# Designing a minibinder against a Bacillus SMI1/KNR4 (SUKH-1) protein

Target sequence: MSKEKNPLCSMEELQIKLKERMLPMAEYLEIDSFLLKNNIHQEPIQEFQEKFQLHPKSVFLNFVRQYDLNQWEFFNIWFGRENYLEELIEINTATGWDCWWGEGERPSEWLMIAQTDPYTFLLHRQTDKIYAITSDDKDTEWQAIAPNFEQWVRGIGTYYIEKRDIEEVICLVQAENKKYWRELNT

Starting binder, 94 residues: MKIYRFFVKIEKEKDDDYAKVIIKRETDNPNSSLTGVIISRTIYFPAKLSKEEIIKKAKKVVIKLAEYMGLNKENVELYLSFDGNTKVYKLSEE

The predicted pose of the binder on its target:
Amino acid sequence: MSKEKNPLCSMEELQIKLKERMLPMAEYLEIDSFLLKNNIHQEPIQEFQEKFQLHPKSVFLNFVRQYDLNQWEFFNIWFGRENYLEELIEINTATGWDCWWGEGERPSEWLMIAQTDPYTFLLHRQTDKIYAITSDDKDTEWQAIAPNFEQWVRGIGTYYIEKRDIEEVICLVQAENKKYWRELNT
Amino acid sequence: MKIYRFFVKIEKEKDDDYAKVIIKRETDNPNSSLTGVIISRTIYFPAKLSKEEIIKKAKKVVIKLAEYMGLNKENVELYLSFDGNTKVYKLSEE
Repeated sequence: MSKEKNPLCSMEELQIKLKERMLPMAEYLEIDSFLLKNNIHQEPIQEFQEKFQLHPKSVFLNFVRQYDLNQWEFFNIWFGRENYLEELIEINTATGWDCWWGEGERPSEWLMIAQTDPYTFLLHRQTDKIYAITSDDKDTEWQAIAPNFEQWVRGIGTYYIEKRDIEEVICLVQAENKKYWRELNT
Repeated sequence: MKIYRFFVKIEKEKDDDYAKVIIKRETDNPNSSLTGVIISRTIYFPAKLSKEEIIKKAKKVVIKLAEYMGLNKENVELYLSFDGNTKVYKLSEE
């Protein structure tokens, strides 16, 4: 019988620990944007799925059905200001000046879902994998930072909240792109 | 190395019951279709606090925010404006 490694922080644990970390700051500022809240509104999840032809079993879709990502600041990663899925529809169908893909048509496989400095985070709509890109990356060299959205979120939470070794997190997440994770440990 | 900047403006009028502290954080992703996002928070401290106490509390809030965000203190600068005067602090020295 082999010993199991400590798993990634569960989503339930992450919700609790984010609240615990931010409660002391509530005396000074509103903390709601730092907390992961349960989703009580499902609009426009169906519109988003249909518009971008996401797989019905997408982990990302399941995640946004369960959790409210509006205005969420997850460490240095942000998901939107007020209407997350509506903003994503606008961003991923934009023309002209504010296209995350630069010139031409959006590469049909990828959807922008979050950002930080310097990364734009992309969901591959067919494989469910998560990517982190900068303006200097070429799409032929992209490697996934996580096999799905939930594994990415749990990996980030495990690293920052539990202060777990980054190499352990890389292993547990099953990251192909190890450089992204190692850069967090700088 | 990326430098993260917080801008803090402290406003205290003579007759106010509170000192208003505006904390702005901005990010710059110049090679993306997404432009910098200014995240702004307003905090109120009792007006009876001294200038020094208000500055100390404001710096503590920024330190805690930077820690929450996982930022290295060596890469964080704080631009604090009070009474028309701006001082720059390095969080590594706080």

## The site

The binder's helix 1 and strand 3 cover a largely hydrophobic patch of target M22, M25, Y28, L29, F34 and F75, bordered by acidic E73. The binder loop after strand 2 reaches target W78, I91, Q115 and D117. All structures and binding effects here are computed predictions, not measurements. Each trial mutates the baseline, the best design so far.

## Helix 1 and the loop after strand 2

Trial 1 combines N29->D, G36->P, Y68->F and N75->D. Binder Y68 lies against target L18, M22, F34 and F75 and hydrogen-bonds to the backbone of target F34 and E73. Of the loop residues, N29 grazes target Q115 through T120, while G36 and N75 make no lasting contact. With this set, predicted binding suffers badly. No reliable pose emerges, so blame cannot be assigned.

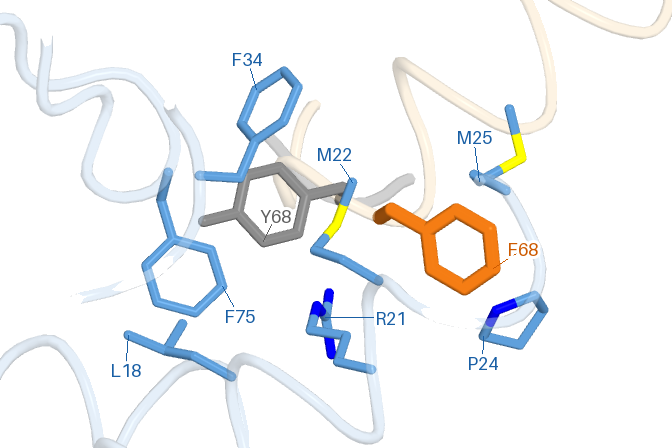
Y68->F near target L18, M22, F34 and F75, with the old side chain gray, the new one orange and target residues blue. In every panel, a dashed line is a polar contact in that particular model; the discussion ignores those that don't recur across predictions.

Trial 2 makes loop mutations S33->Q and L34->F. Binder S33 brushes target D98, and L34 rests on target I91, M112 and Q115. In this binder, the pair has little predicted effect on binding. Q33 reaches target I91, C99 and W100, and binder F34 keeps leucine's partners, so extra bulk seems merely tolerated.

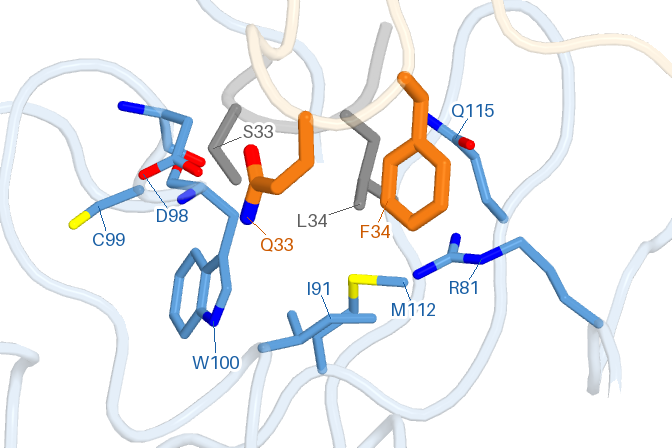
S33->Q and L34->F near target I91, W100, M112 and Q115.

Trial 3 pairs D28->E with I43->M. The backbone of binder D28 hydrogen-bonds to target D117, and I43, on strand 3, meets target Y28 and L29. The variant's modelled affinity is about the same as the baseline's. E28 loses the bond, while M43 keeps both contacts, plausibly because it is similarly hydrophobic.

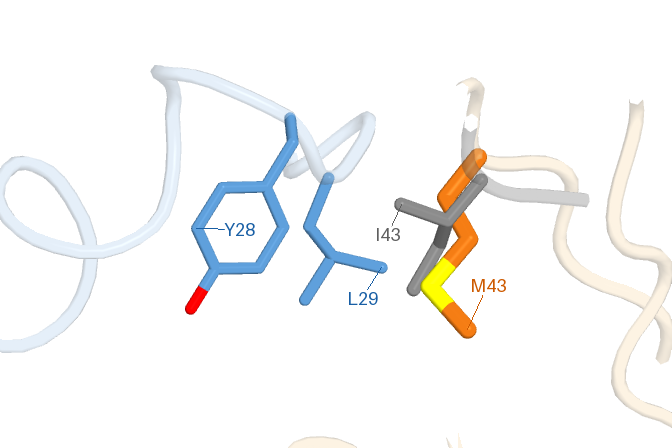
I43->M beside target Y28 and L29.

Trial 4 tries D28->N and L34->A, changing the same binder residues that meet target D117 and the I91 patch. With these installed, the design is expected to be an equivalent binder. N28 preserves the backbone bond, and A34 loses contact. A new hydrogen bond from binder N31 to target T120 may compensate. The starting design remains the baseline.

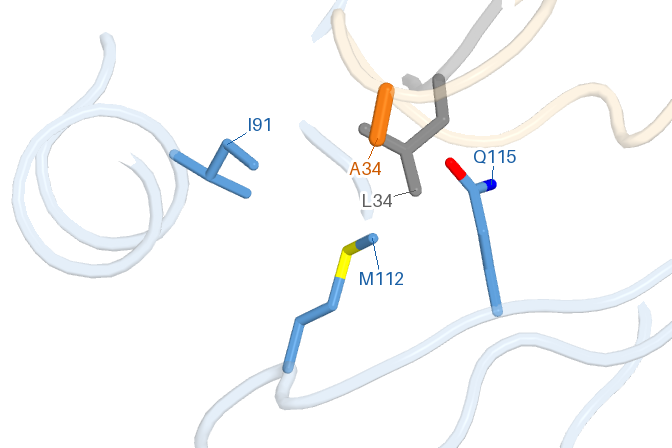
L34->A near target I91, M112 and Q115.

## Strand 3 and helix 1 around target F34

Trial 5 introduces R41->Q and Y68->K. Binder R41, on strand 3, leans on target F34 and forms a salt bridge with target E73, while Y68 occupies the hydrophobic patch. Predicted binding suffers severely, and the model finds no dependable pose. Removing the salt bridge or replacing an aromatic ring with a charge could each be responsible.

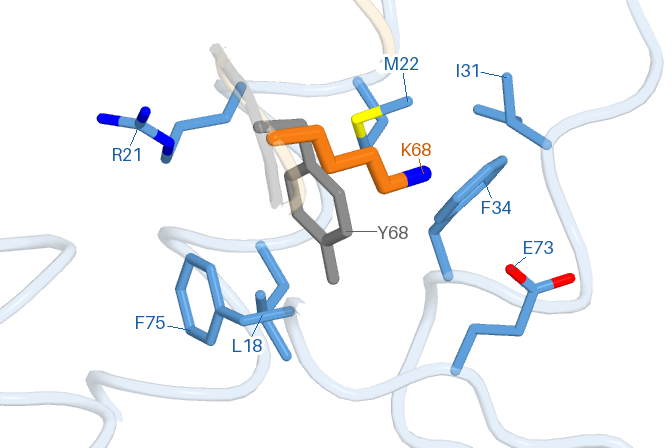
Y68->K laid onto the earlier pose, near target M22, F34, E73 and F75.

Trial 6 combines R41->Q, again at the bridge to target E73, with L65->E in helix 1, where leucine touches target L29 and F34. Together they greatly impair computed binding. The pose is again unresolved. Burying glutamate against hydrophobic residues is probably costly, though the shared Q41 may also matter.

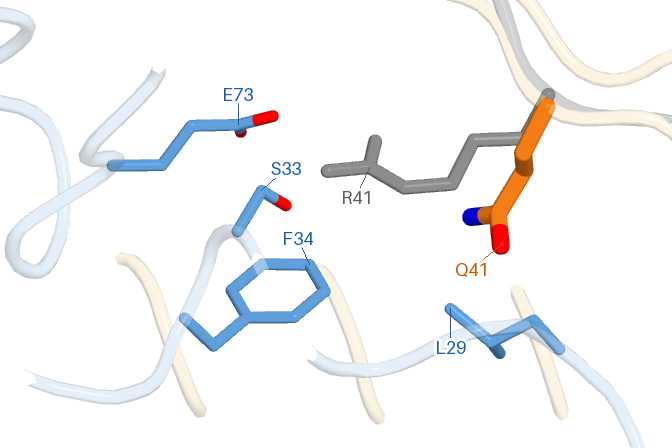
R41->Q laid onto the earlier pose, near target L29, F34 and E73.

Trial 7 makes S33->P and M69->A. Binder S33 only skims target D98, and M69, in helix 1, contacts target F75 and N76. Modelled affinity is higher than the baseline's, and both mutations carry forward. P33 settles against target I91 and W100, A69 still touches target N76, and binder R25 gains a hydrogen bond to N76. Proline may stiffen the loop while adding nonpolar contact, but neither mutation is tested alone.

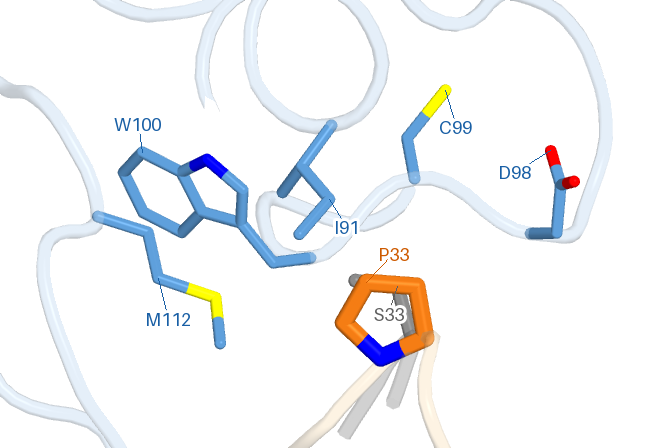
S33->P near target I91, D98 and W100.

Trial 8 tries D28->F and R41->M. Binder D28 bonds through its backbone to target D117 despite their like charges, and R41 still pairs with target E73. The result is predicted to be a far inferior binder, with no trustworthy pose. Methionine offers E73 no polar partner, although the bulky F28 could also disrupt its loop.

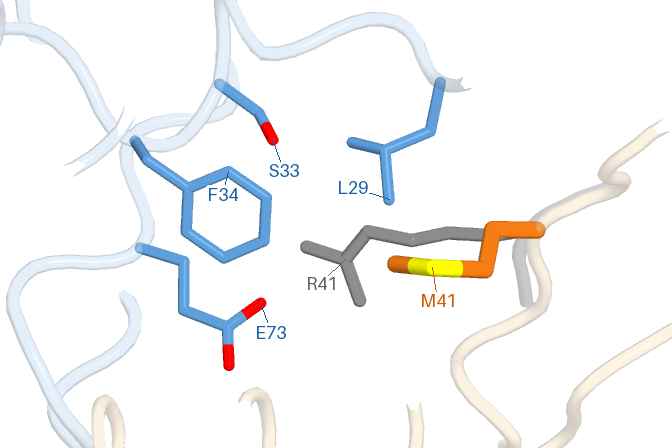
R41->M near target L29, F34 and E73.

Trial 9 pairs R41->Y with L71->T. Binder R41 meets target F34 and E73, and loop residue L71 lightly touches target N76. Here, predicted binding suffers. Y41 contacts target L29 and F34 and hydrogen-bonds to E73, but T71 loses contact and binder R25 loses its bond to target N76. Tyrosine may be too large to fit without disturbing neighbors.

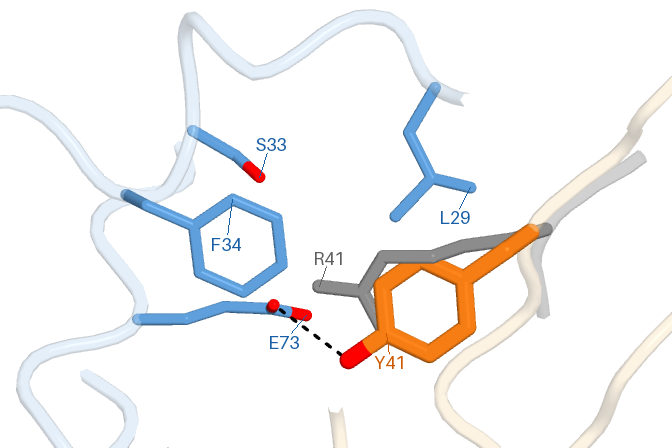
R41->Y beside target L29, F34 and E73.

## The face around target W78 and D117

Trial 10 introduces K2->R and L34->F. Binder K2, near the N terminus, forms a salt bridge with target D117, and L34 sits on target I91 and Q115. The pair improves predicted binding and joins the baseline. R2 keeps the bridge, binder F34 adds target R81, and I38 now meets target W78. Since L34->F brings no net gain in trial 2, the benefit may depend on R2 or on the P33 background.

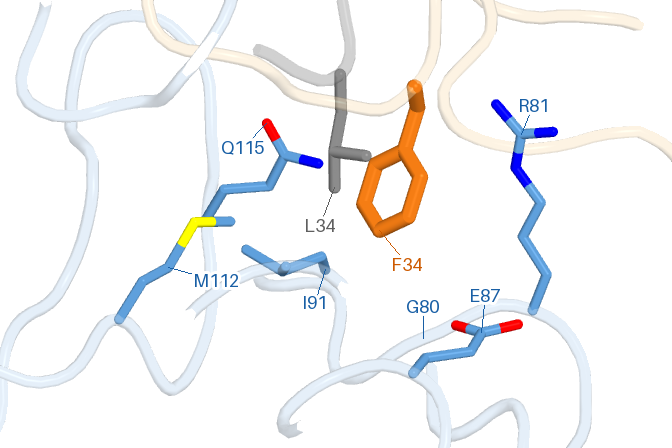
L34->F near target R81, I91 and Q115.

Trial 11 makes Y4->L, V37->S, I38->W and K60->Y. Binder Y4, on strand 1, grazes target N76 and D117, and loop residue V37 grazes target R81. I38 on strand 3 contacts target W78, and K60 in helix 1 contacts target Y28. Computed affinity is about the same, so the baseline stands. W38 adds target E73 and Y60 adds target M25, while L4 and S37 make no stable contact. Binder N29 loses bonds to target Y119 and T120, perhaps offsetting the gains.

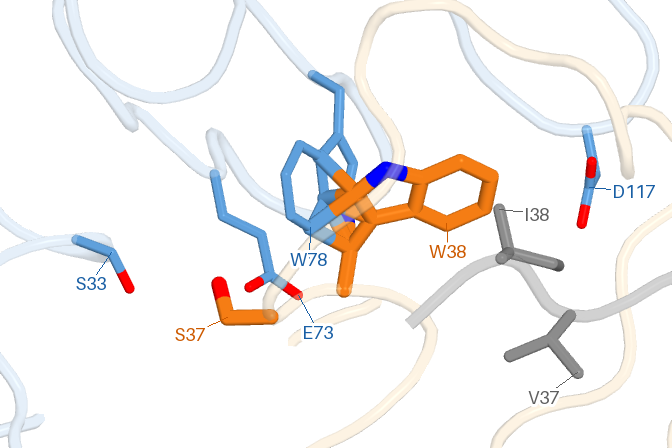
I38->W and V37->S near target E73 and W78, with the old binder laid onto the new pose.

Trial 12 combines N29->D and T86->L. Binder N29 hydrogen-bonds to target T116, D117, Y119 and T120, whereas T86, on strand 5, has no regular target partner. This variant is expected to be an inferior binder. D29 only brushes target S135, and L86 stays out of contact. The likely cause is that aspartate cannot donate side-chain hydrogen bonds and is repelled by target D117.

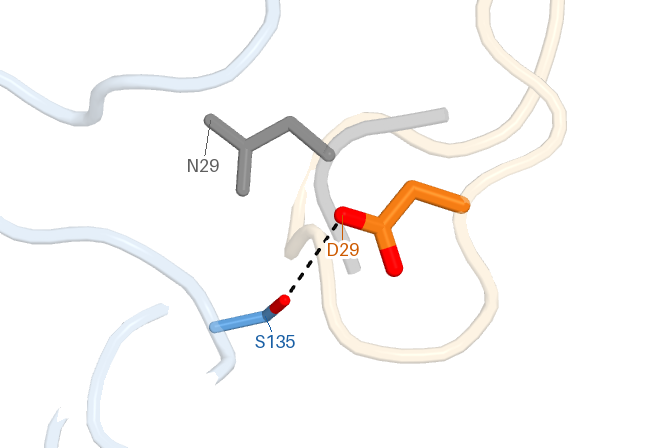
N29->D near target S135, with the old binder laid onto the new pose.

## Helix 1 and strand 3 beside target E73

Trial 13 makes R2->K, F34->L, Y68->F and A69->M. Binder R2 bridges to target D117, F34 contacts target R81, I91 and Q115, and A69 touches target N76. Y68 fills the hydrophobic patch and bonds to the backbone of target E73 and F75. Predicted binding is essentially unaffected, and the baseline stays. K2 lacks the bridge, L34 meets target W78, E87 and I91, and M69 gains target F75 and a backbone bond to N76. F68 stays in the patch, suggesting that the ring matters more than the hydroxyl.

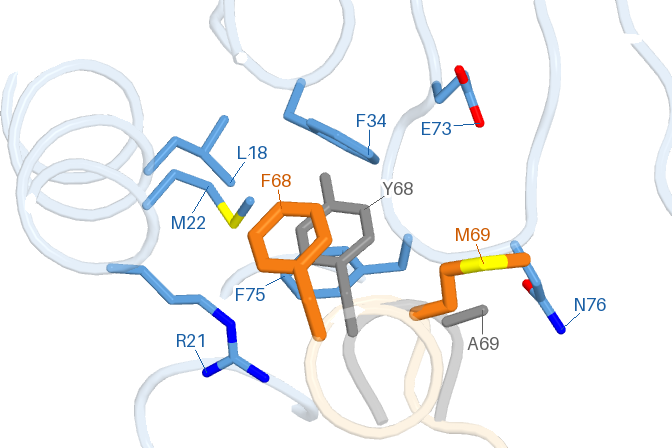
Y68->F and A69->M near target M22, F34, F75 and N76.

Trial 14 introduces I38->L, R41->H, K64->G and N72->K. Binder I38 touches target W78, and R41 engages target S33, F34 and E73. K64, in helix 1, lies on target M25 and Y28, while loop residue N72 has no lasting contact. The set improves modelled binding and is carried forward. L38 adds target Q115, and H41 sits on target L29 and F34 while hydrogen-bonding to E73. G64 and K72 make only glancing contacts. Histidine's compact polar ring may suit this spot, though no mutation can be credited individually.

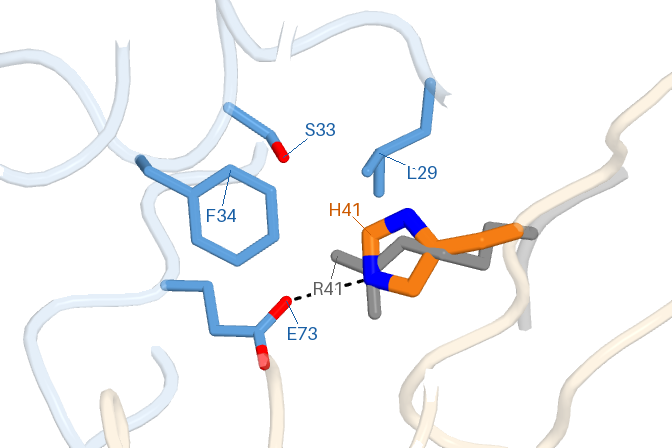
R41->H beside target L29, F34 and E73.

Trial 15 pairs P30->F with H41->D. Binder P30, in the loop, rests on target S135, and H41 meets target L29, F34 and E73. Predicted affinity is far lower than the baseline's. Neither new residue holds contact, and binder N29 loses its backbone bond to target D117. Aspartate probably repels target E73, and removing proline may loosen the loop.

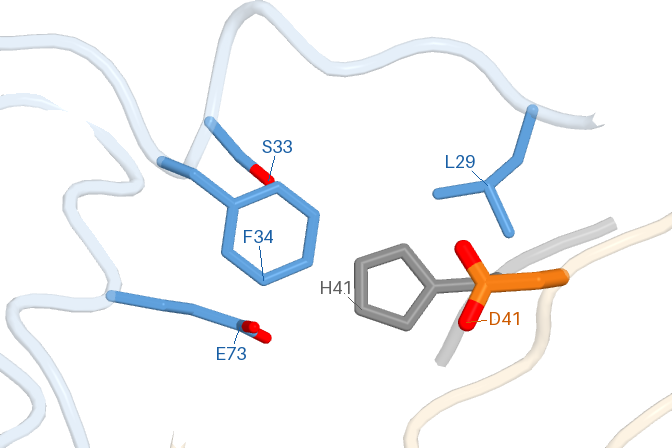
H41->D near target L29, F34 and E73.

## What the target wants

The best design comes from trial 14 and is predicted to bind far better than the start. It carries K2->R, S33->P, L34->F, I38->L, R41->H, K64->G, M69->A and N72->K.

Final sequence: MRIYRFFVKIEKEKDDDYAKVIIKRETDNPNSPFTGVLISHTIYFPAKLSKEEIIKKAKKVVIGLAEYAGLKKENVELYLSFDGNTKVYKLSEE

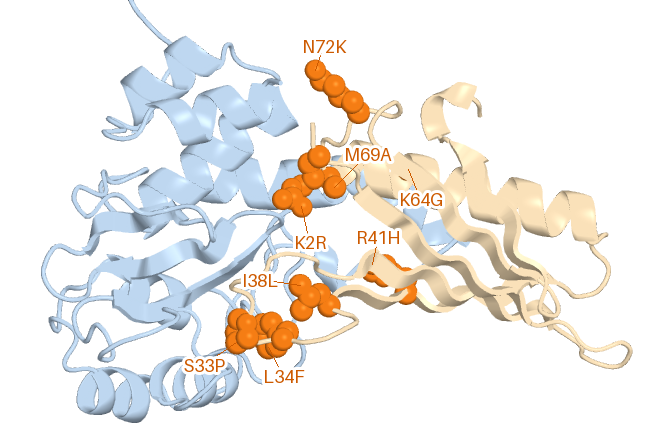
The final complex, with the target pale blue, the binder pale orange and side chains changed from the start as orange spheres.

On the patch around target Y28, L29, F34 and F75, the predictions favor an aromatic ring at binder position 68 and hydrophobic side chains at 43 and 65. Position 41 does best with histidine or arginine, which can both cover target F34 and donate a hydrogen bond to target E73.

In the binder loop, they favor N29 for hydrogen bonding to target T116 through T120, and proline at 33 against target I91. The best design also places R2 by target D117 and L38 on target W78, while position 34 accepts varied nonpolar sizes.

Avoid acids at binder positions 29, 41 and 65, lysine at 68, and glutamine, methionine or tyrosine at 41. Each appears only in variants with weaker predicted binding, though always alongside other mutations.